Variants of a minibinder against a DUF4440 domain-containing protein

The starting design was a 68-residue minibinder, two helices joined by a loop, that lay across the β-strands of its target, a DUF4440 domain-containing protein. All structures and binding outcomes described here were computed, and none was measured in a laboratory.

Target sequence: MCKHPFFRSVFCLLLVCLFNSCAPSKIALPEVKGEIAQIMDAQSQAWNRGDLEAFMEPYWHSDSLVFVGHSGPTFGWDKTLQNYKRSYPTQEAMGKLAFTLLHTSAISKDALLVVGKWHLSRRIGDLQGHFSLVFRKIGGKWQIVADHSS

Starting design: GPSQEQLQRWIQKLKEVIQELQEALKNVEAGVFGDLTEEERKFAAQKVKEFIQDLQKALEELQKEAAQ

Predicted complex (target, then binder):
């Protein structure tokens, strides 16, 4: 059994080569852009039916979620939801939400930057602004861990 | 008010997010993503800079509170 040292050497070299060749851990950006677009579409649909809890689903469900609005930072999923309920207390105030995604890119294999615009069509007056999001892959799911809305 | 443990978790999280955004800014400014126009690249970079600045301000305020 030990008279085939060539086989053992080739096996070790193949493992090293395969290990080196399998090093790329980069995000497949076109597929990830599709996933992000689906998440954002689900958010706007939830908003448009008045379901703020469903709107909040892609946000990281943690007391360490960071949301930075015009009035400063909020920490936590629950406080962020409470702020949305306070700012948009009626269907008329919520209006109809549309997103325009301007930029989606990988920061790392498990983190993304998304920059975009939001628009609320409302009978009481339209609102609009921009957002910058950091997504991380947590438990196999892309979740928003930081949000800057202006 | 938040506990010292909660303040330290938030401080650590802000540092992690700032570091990730600084890396994103480098890549946006270098034009690593070839699907942006020059105007889109400049806008994305400006928005990332604003995000970093606001997080750095929040970090400074949390660090001051934690030191009390």
């Amino acid at each position: 059994m030990c008279k085939h040292p060539f086989f053992r050497s080739v096996f070790c070299l193949l493992l090293v080569c395969l290990f080196n060749s399998c090093a790329p851990s980069k995000i497949a950006l076109p597929e990830v852009k599709g996933e992000i677009a689906q998440i954002m579409d689900a958010q706007s649909q939830a908003w448009n039916r008045g379901d703020l809890e469903a709107f909040m689903e892609p946000y990281w469900h943690s007391d360490s979620l960071v949301f930075v609005g015009h009035s400063g930072p909020t920490f936590g999923w629950d406080k962020t939801l409470q702020n949305y309920k306070r700012s948009y207390p009626t269907q008329e105030a919520m209006g109809k939400l549309a997103f325009t995604l301007l930029h989606t890119s990988a920061i790392s294999k498990d983190a993304l930057l998304v920059v975009g615009k939001w628009h609320l069509s409302r009978r009481i007056g339209d609102l609009q602004g921009h957002f910058s999001l950091v997504f991380r892959k947590i438990g196999g799911k892309w979740q928003i861990v930081a949000d800057h809305s202006s | 008010g938040p506990s010292q443990e909660q303040l330290q978790r938030w401080i650590q999280k802000l540092k992690e997010v700032i570091q990730e955004l600084q890396e994103a800014l480098k890549n946006v400014e270098a034009g690593v993503f070839g699907d942006l126009t020059e105007e889109e690249r400049k806008f994305a970079a400006q928005k990332v800079k604003e995000f970093i600045q606001d997080l750095q301000k929040a970090l400074e305020e949390l660090q001051k509170e934690a030191a009390q």

At one end of the interface, the binder's first helix set W10 against target S64 and F75, while binder R9 formed a salt bridge with target D63. Binder L14, V17 and L21 continued a nonpolar stripe along that helix. The loop rested on target H103, and the second helix ran back across the strands, placing F43 on target L102 and H130, and F51 on target S132, A146, D147 and H148. Each round was compared with the parent, meaning the best design up to that point.

Round 1 made W10F in the first helix, which seemed to hurt predicted binding badly. Tryptophan had hydrogen-bonded to the backbone of target D63 and packed against S64 and F75, whereas phenylalanine kept only F75. Its smaller ring has no NH to donate, which probably contributed to the loss.

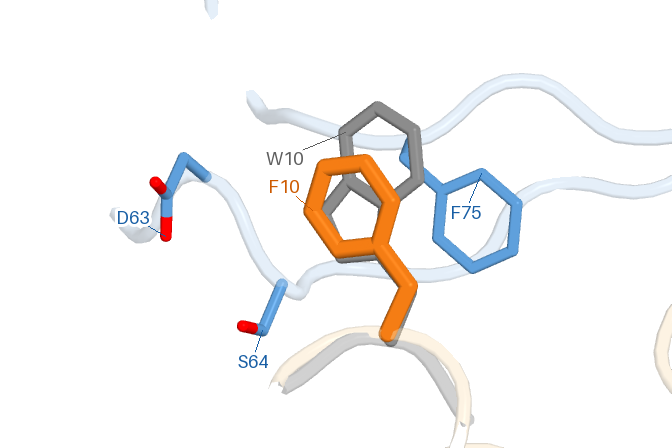
W10F beside target D63, S64 and F75, with the old side chain gray, the new one orange and target residues blue. Dashes in these pictures mark polar contacts in a single prediction; some don't hold up in repeat predictions, and the text doesn't count them.

Round 2 tried L36E in the loop, and the computed verdict was beneficial. Leucine had simply rested against target H103. Glutamate kept that contact and added a hydrogen bond, plausibly a better match for a polar imidazole ring. Elsewhere, binder V28 reached target H103, binder A44 met target V115, and binder K47 hydrogen-bonded to target S150. This variant became the parent.

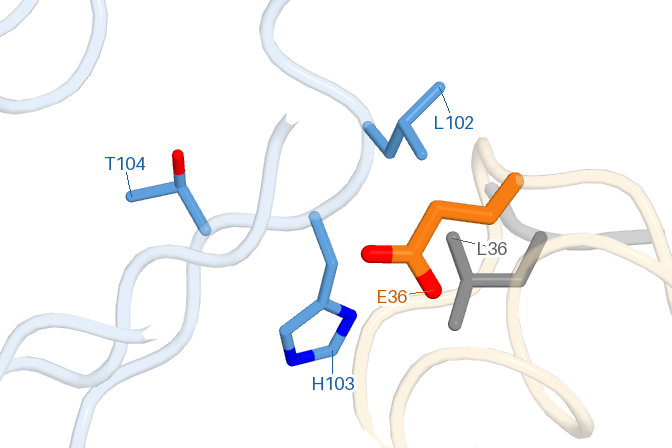
L36E with target L102, H103 and T104.

After W10V in round 3, the binder was predicted to hold more loosely. Valine touched target S64 and F75 but could not bond to the D63 backbone. Both replacements for tryptophan had lost that bond, suggesting that it mattered, although the contacts did not explain why phenylalanine suffered the larger setback. W10 stayed.

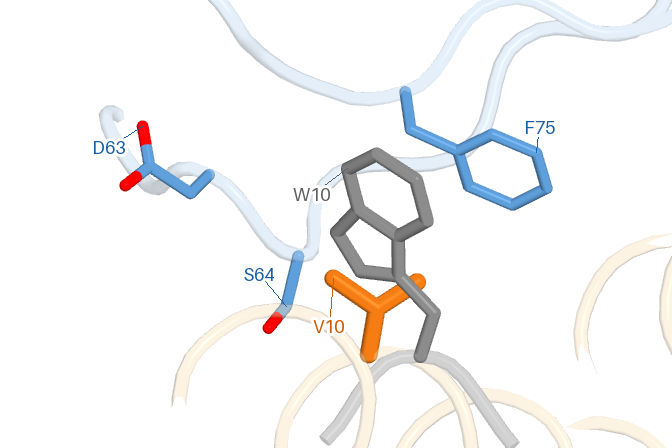
W10V with target D63, S64 and F75.

In round 4, the modeled complex suggested that F43R, in the second helix, loosened binding. Arginine stayed against target H130 but left L102, and binder K47 lost its bond to target S150. A flexible, charged side chain was probably a poorer partner for the target's leucine than an aromatic ring. The parent kept F43.

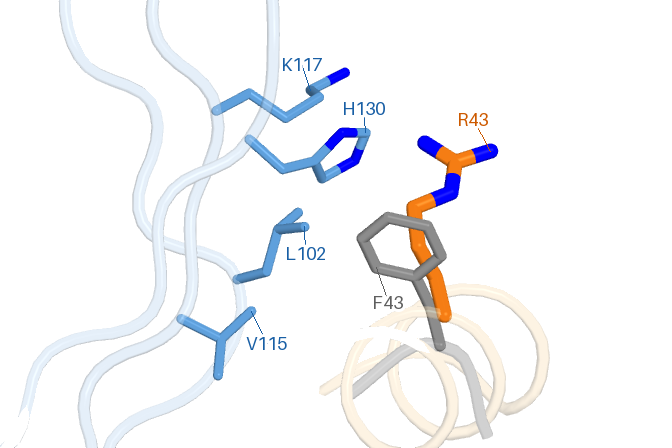
F43R with target L102, V115, K117 and H130.

Round 5 combined E20N, D35L and F51W, which together appeared to do great harm to predicted binding. Binder N20, in the first helix, gave up the salt bridge to target R136, and L35, in the loop, gave up the one to target K33. The bulkier W51 spread onto target L133 and V134, while binder L21 lost its hold on V134. Lost charge pairing or crowding could have been responsible, but the effects could not be separated. None of these mutations was kept.

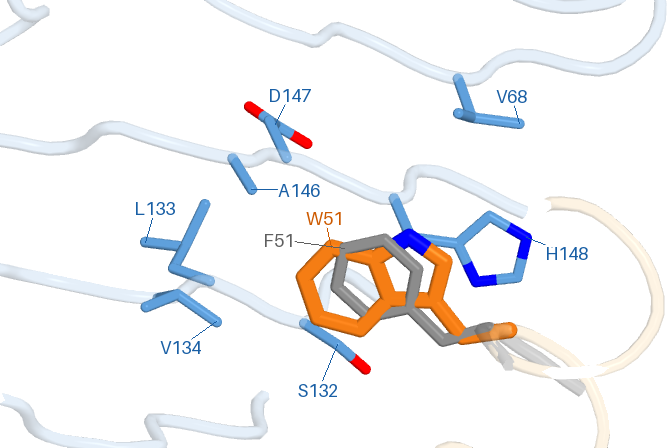
F51W with target S132, L133, V134, A146, D147 and H148.

Round 6 tested V28Q, late in the first helix, and the prediction judged it inconsequential. Glutamine preserved valine's contact with target H103 and added a hydrogen bond to it. A new bond may only repay the cost of taking a polar group out of water. The parent was unchanged.

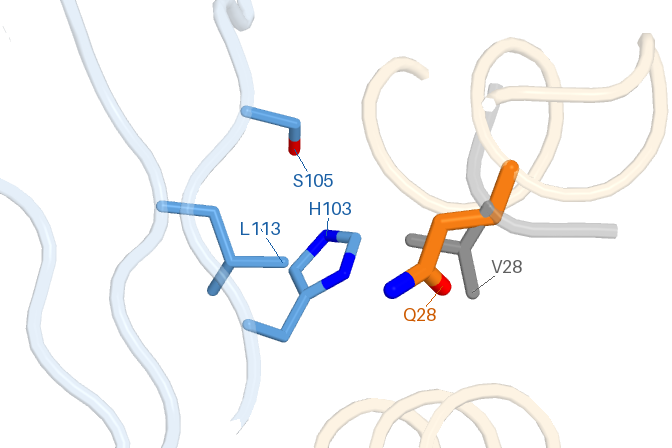
V28Q with target H103, S105 and L113.

With N27L in round 7, the binder was expected to bind less tightly. This first-helix asparagine had hydrogen-bonded to the backbone of target A106, whereas leucine only grazed A106 and I107. Binder A24, V28 and D35 also lost contacts, so the mutation may have unsettled this end of the interface. It was dropped.

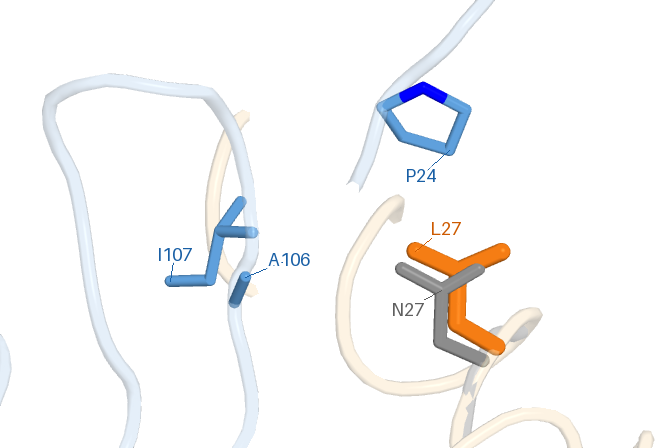
N27L with target P24, A106 and I107.

In round 8, the model indicated that F51V greatly weakened binding. Phenylalanine had spanned target S132, A146, D147 and H148, but valine reached only H148, and contacts fell away along both binder helices. The ring probably filled a central space and helped seat the whole binder, so a short side chain could not stand in for it. F51 remained.

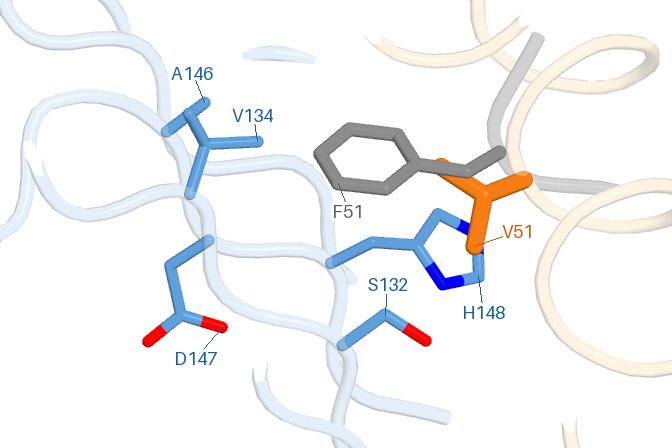
F51V with target S132, V134, A146, D147 and H148.

Round 9 made A44I in the second helix, which seemed to help predicted binding. Isoleucine touched the same target residues as alanine, H103 and V115, while binder V28 slipped off target H103 and binder K47 lost its bond to target S150. The contacts alone did not explain the gain, though a larger, branched side chain may have filled the space more snugly. The new parent carried L36E and A44I.

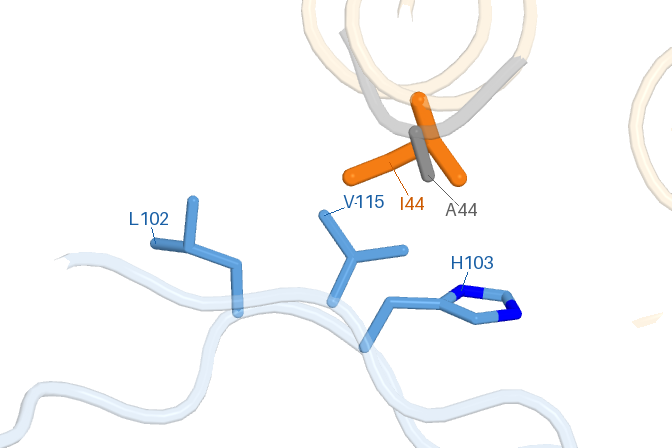
A44I with target L102, H103 and V115.

Round 10 tried K47H, a turn further along the second helix, and the computed verdict was neutral. Lysine had lain across target V115 and H130, and histidine touched only H130. Contact with V115 from this position appeared dispensable. The parent retained K47.

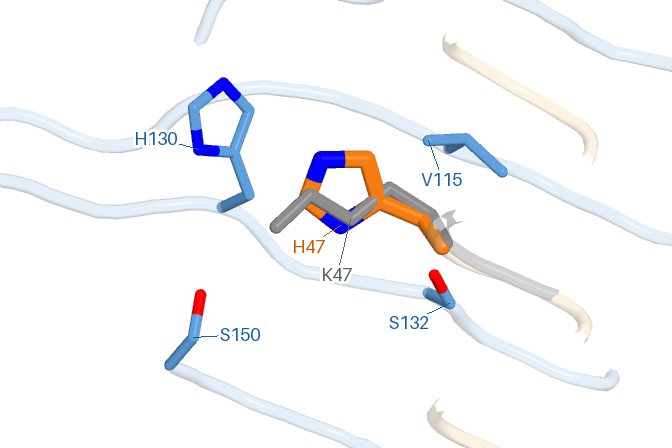
K47H with target V115, H130, S132 and S150.

After Q6K in round 11, the binder was predicted to bind as before. Near the start of the first helix, glutamine only brushed target D63 in this parent, and lysine did the same. Placing a positive charge near the aspartate did not produce a salt bridge, and the mutation was not carried forward.

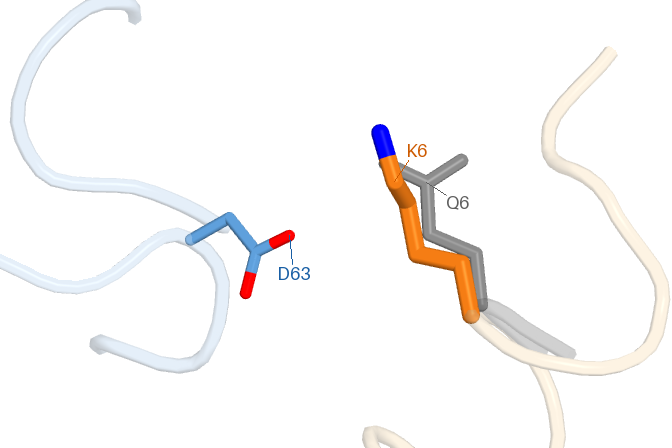
Q6K with target D63.

In round 12, the modeled complex suggested that I44V left binding about the same. Valine held on to target H103 but no longer reached V115. Since alanine had touched both and fared worse than isoleucine, branched nonpolar bulk probably mattered more than reaching V115. I44 stayed.

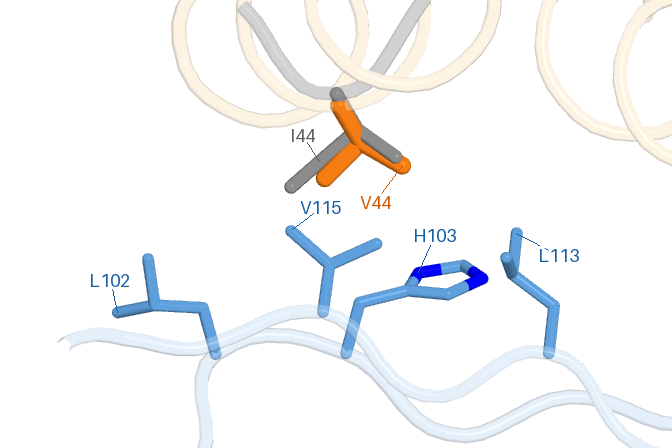
I44V with target L102, H103, L113 and V115.

Round 13 made A24S in the first helix, which seemed not to matter for predicted binding. Alanine had touched target I107 and L113, and serine kept only I107. The site apparently tolerated a small polar residue without rewarding it, and the parent stood.

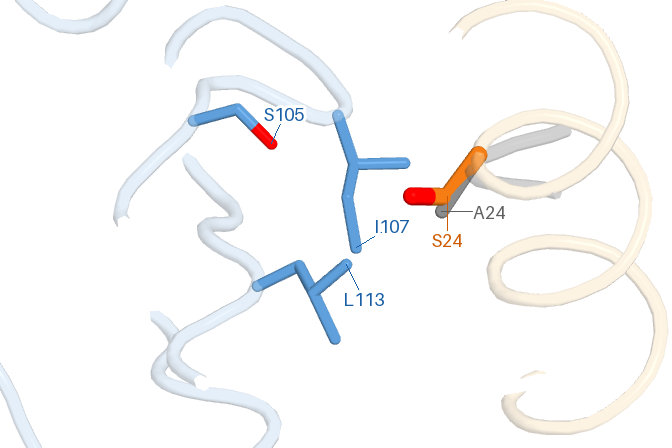
A24S with target S105, I107 and L113.

Round 14 combined K13H, E20L and E50D, and the prediction found the set beneficial. In the first helix, K13 had leaned on target W60 with its positive charge close to that of target R136. Histidine kept W60, removed the like-charge pairing, touched target S64 and V145, and hydrogen-bonded to the V145 backbone. Binder L20 stayed on target I107 and traded the R136 salt bridge for nonpolar contact with A111. Position 50, in the second helix, only skimmed target H148 before and after. The first-helix changes offered the likelier explanation, but no variant isolated them. All three mutations joined the parent.

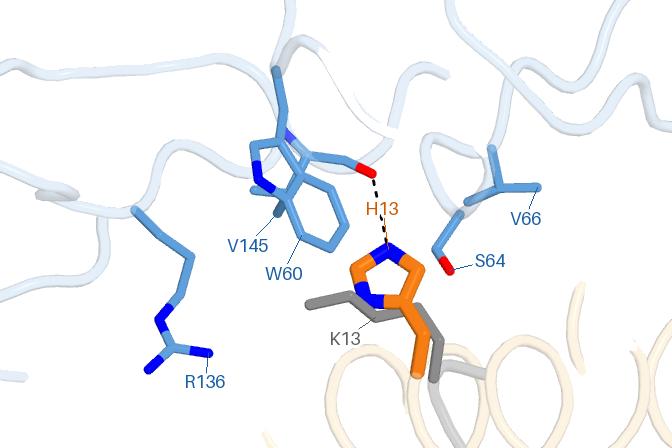
K13H with target W60, S64, V66, R136 and V145.

Following D54E in round 15, the binder was expected to hold about as well as its parent. The longer side chain still packed from the second helix against target V68 and H148 but lost the hydrogen bond to H148, suggesting that this bond contributed little. D54 was retained.

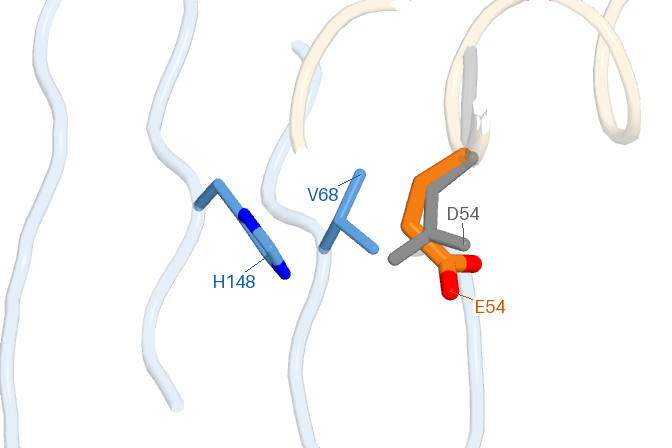
D54E with target V68 and H148.

In round 16, the model indicated that N27Y, F33Y and F43Y together made no real difference to binding. Binder N27, by then scarcely in contact with target A106, gave way to a tyrosine lying on target I107. In the loop, Y33 kept target S105 and exchanged H103 for S25. Binder Y43 left target H130 but, unlike the earlier arginine, held L102. Gains and losses may have cancelled, and the set was not kept.

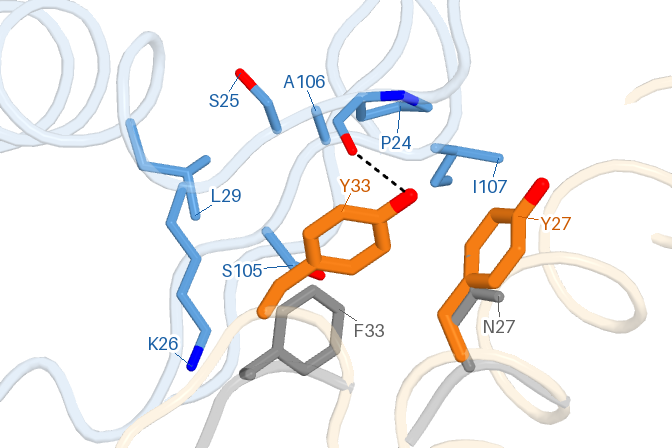
F33Y and N27Y with target residues including S25, S105, A106 and I107.

Round 17 made K47E, which appeared to leave predicted binding unchanged. Glutamate stayed against target V115 and let go of H130. Tolerance of a reversed charge suggested that lysine's positive charge was not needed here. The parent stayed as it was.

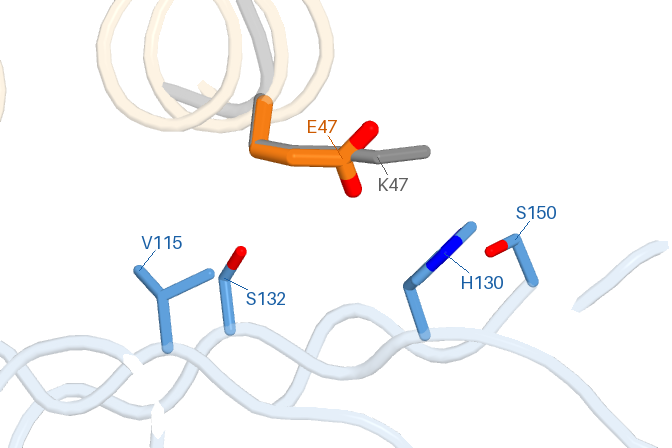
K47E with target V115, H130, S132 and S150.

Round 18 repeated K47H on the current parent, and the computed effect was again negligible. This time histidine touched both target V115 and H130, as lysine did, which reinforced the picture of a permissive position. K47 remained.

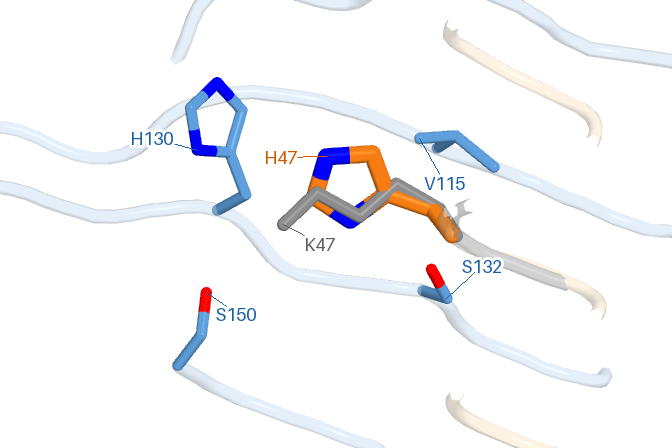
K47H with target V115, H130, S132 and S150.

The best design overall came from round 14 and carried K13H, E20L, L36E, A44I and E50D. It was predicted to bind far better than the starting design, and its interface was modeled with confidence.

Final design: GPSQEQLQRWIQHLKEVIQLLQEALKNVEAGVFGDETEEERKFIAQKVKDFIQDLQKALEELQKEAAQ

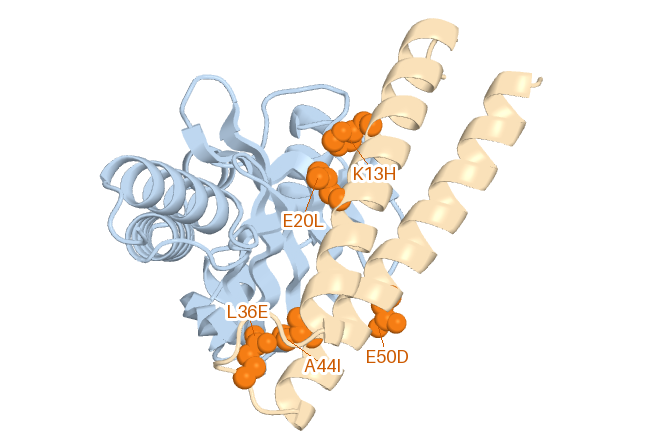
The whole final complex, with the target pale blue, the binder pale orange and the side chains that differ from the start as orange spheres.

Against this target, the predictions favored a binder anchored by tryptophan at position 10, bonded to the target's D63 backbone, and phenylalanine at 51, spread over the strands around target A146. They also favored an aromatic ring at binder position 43 against target L102, and, beside target H103, a hydrogen-bonding glutamate at 36 and isoleucine or valine at 44. Histidine at 13 and leucine at 20 were favored as part of a set with aspartate at 50. Binder positions 6, 24, 28, 47 and 54 accepted the substitutions tried without predicted gain. The predictions argued against shrinking either anchor, placing arginine at 43 or leucine at 27, and combining E20N, D35L and F51W.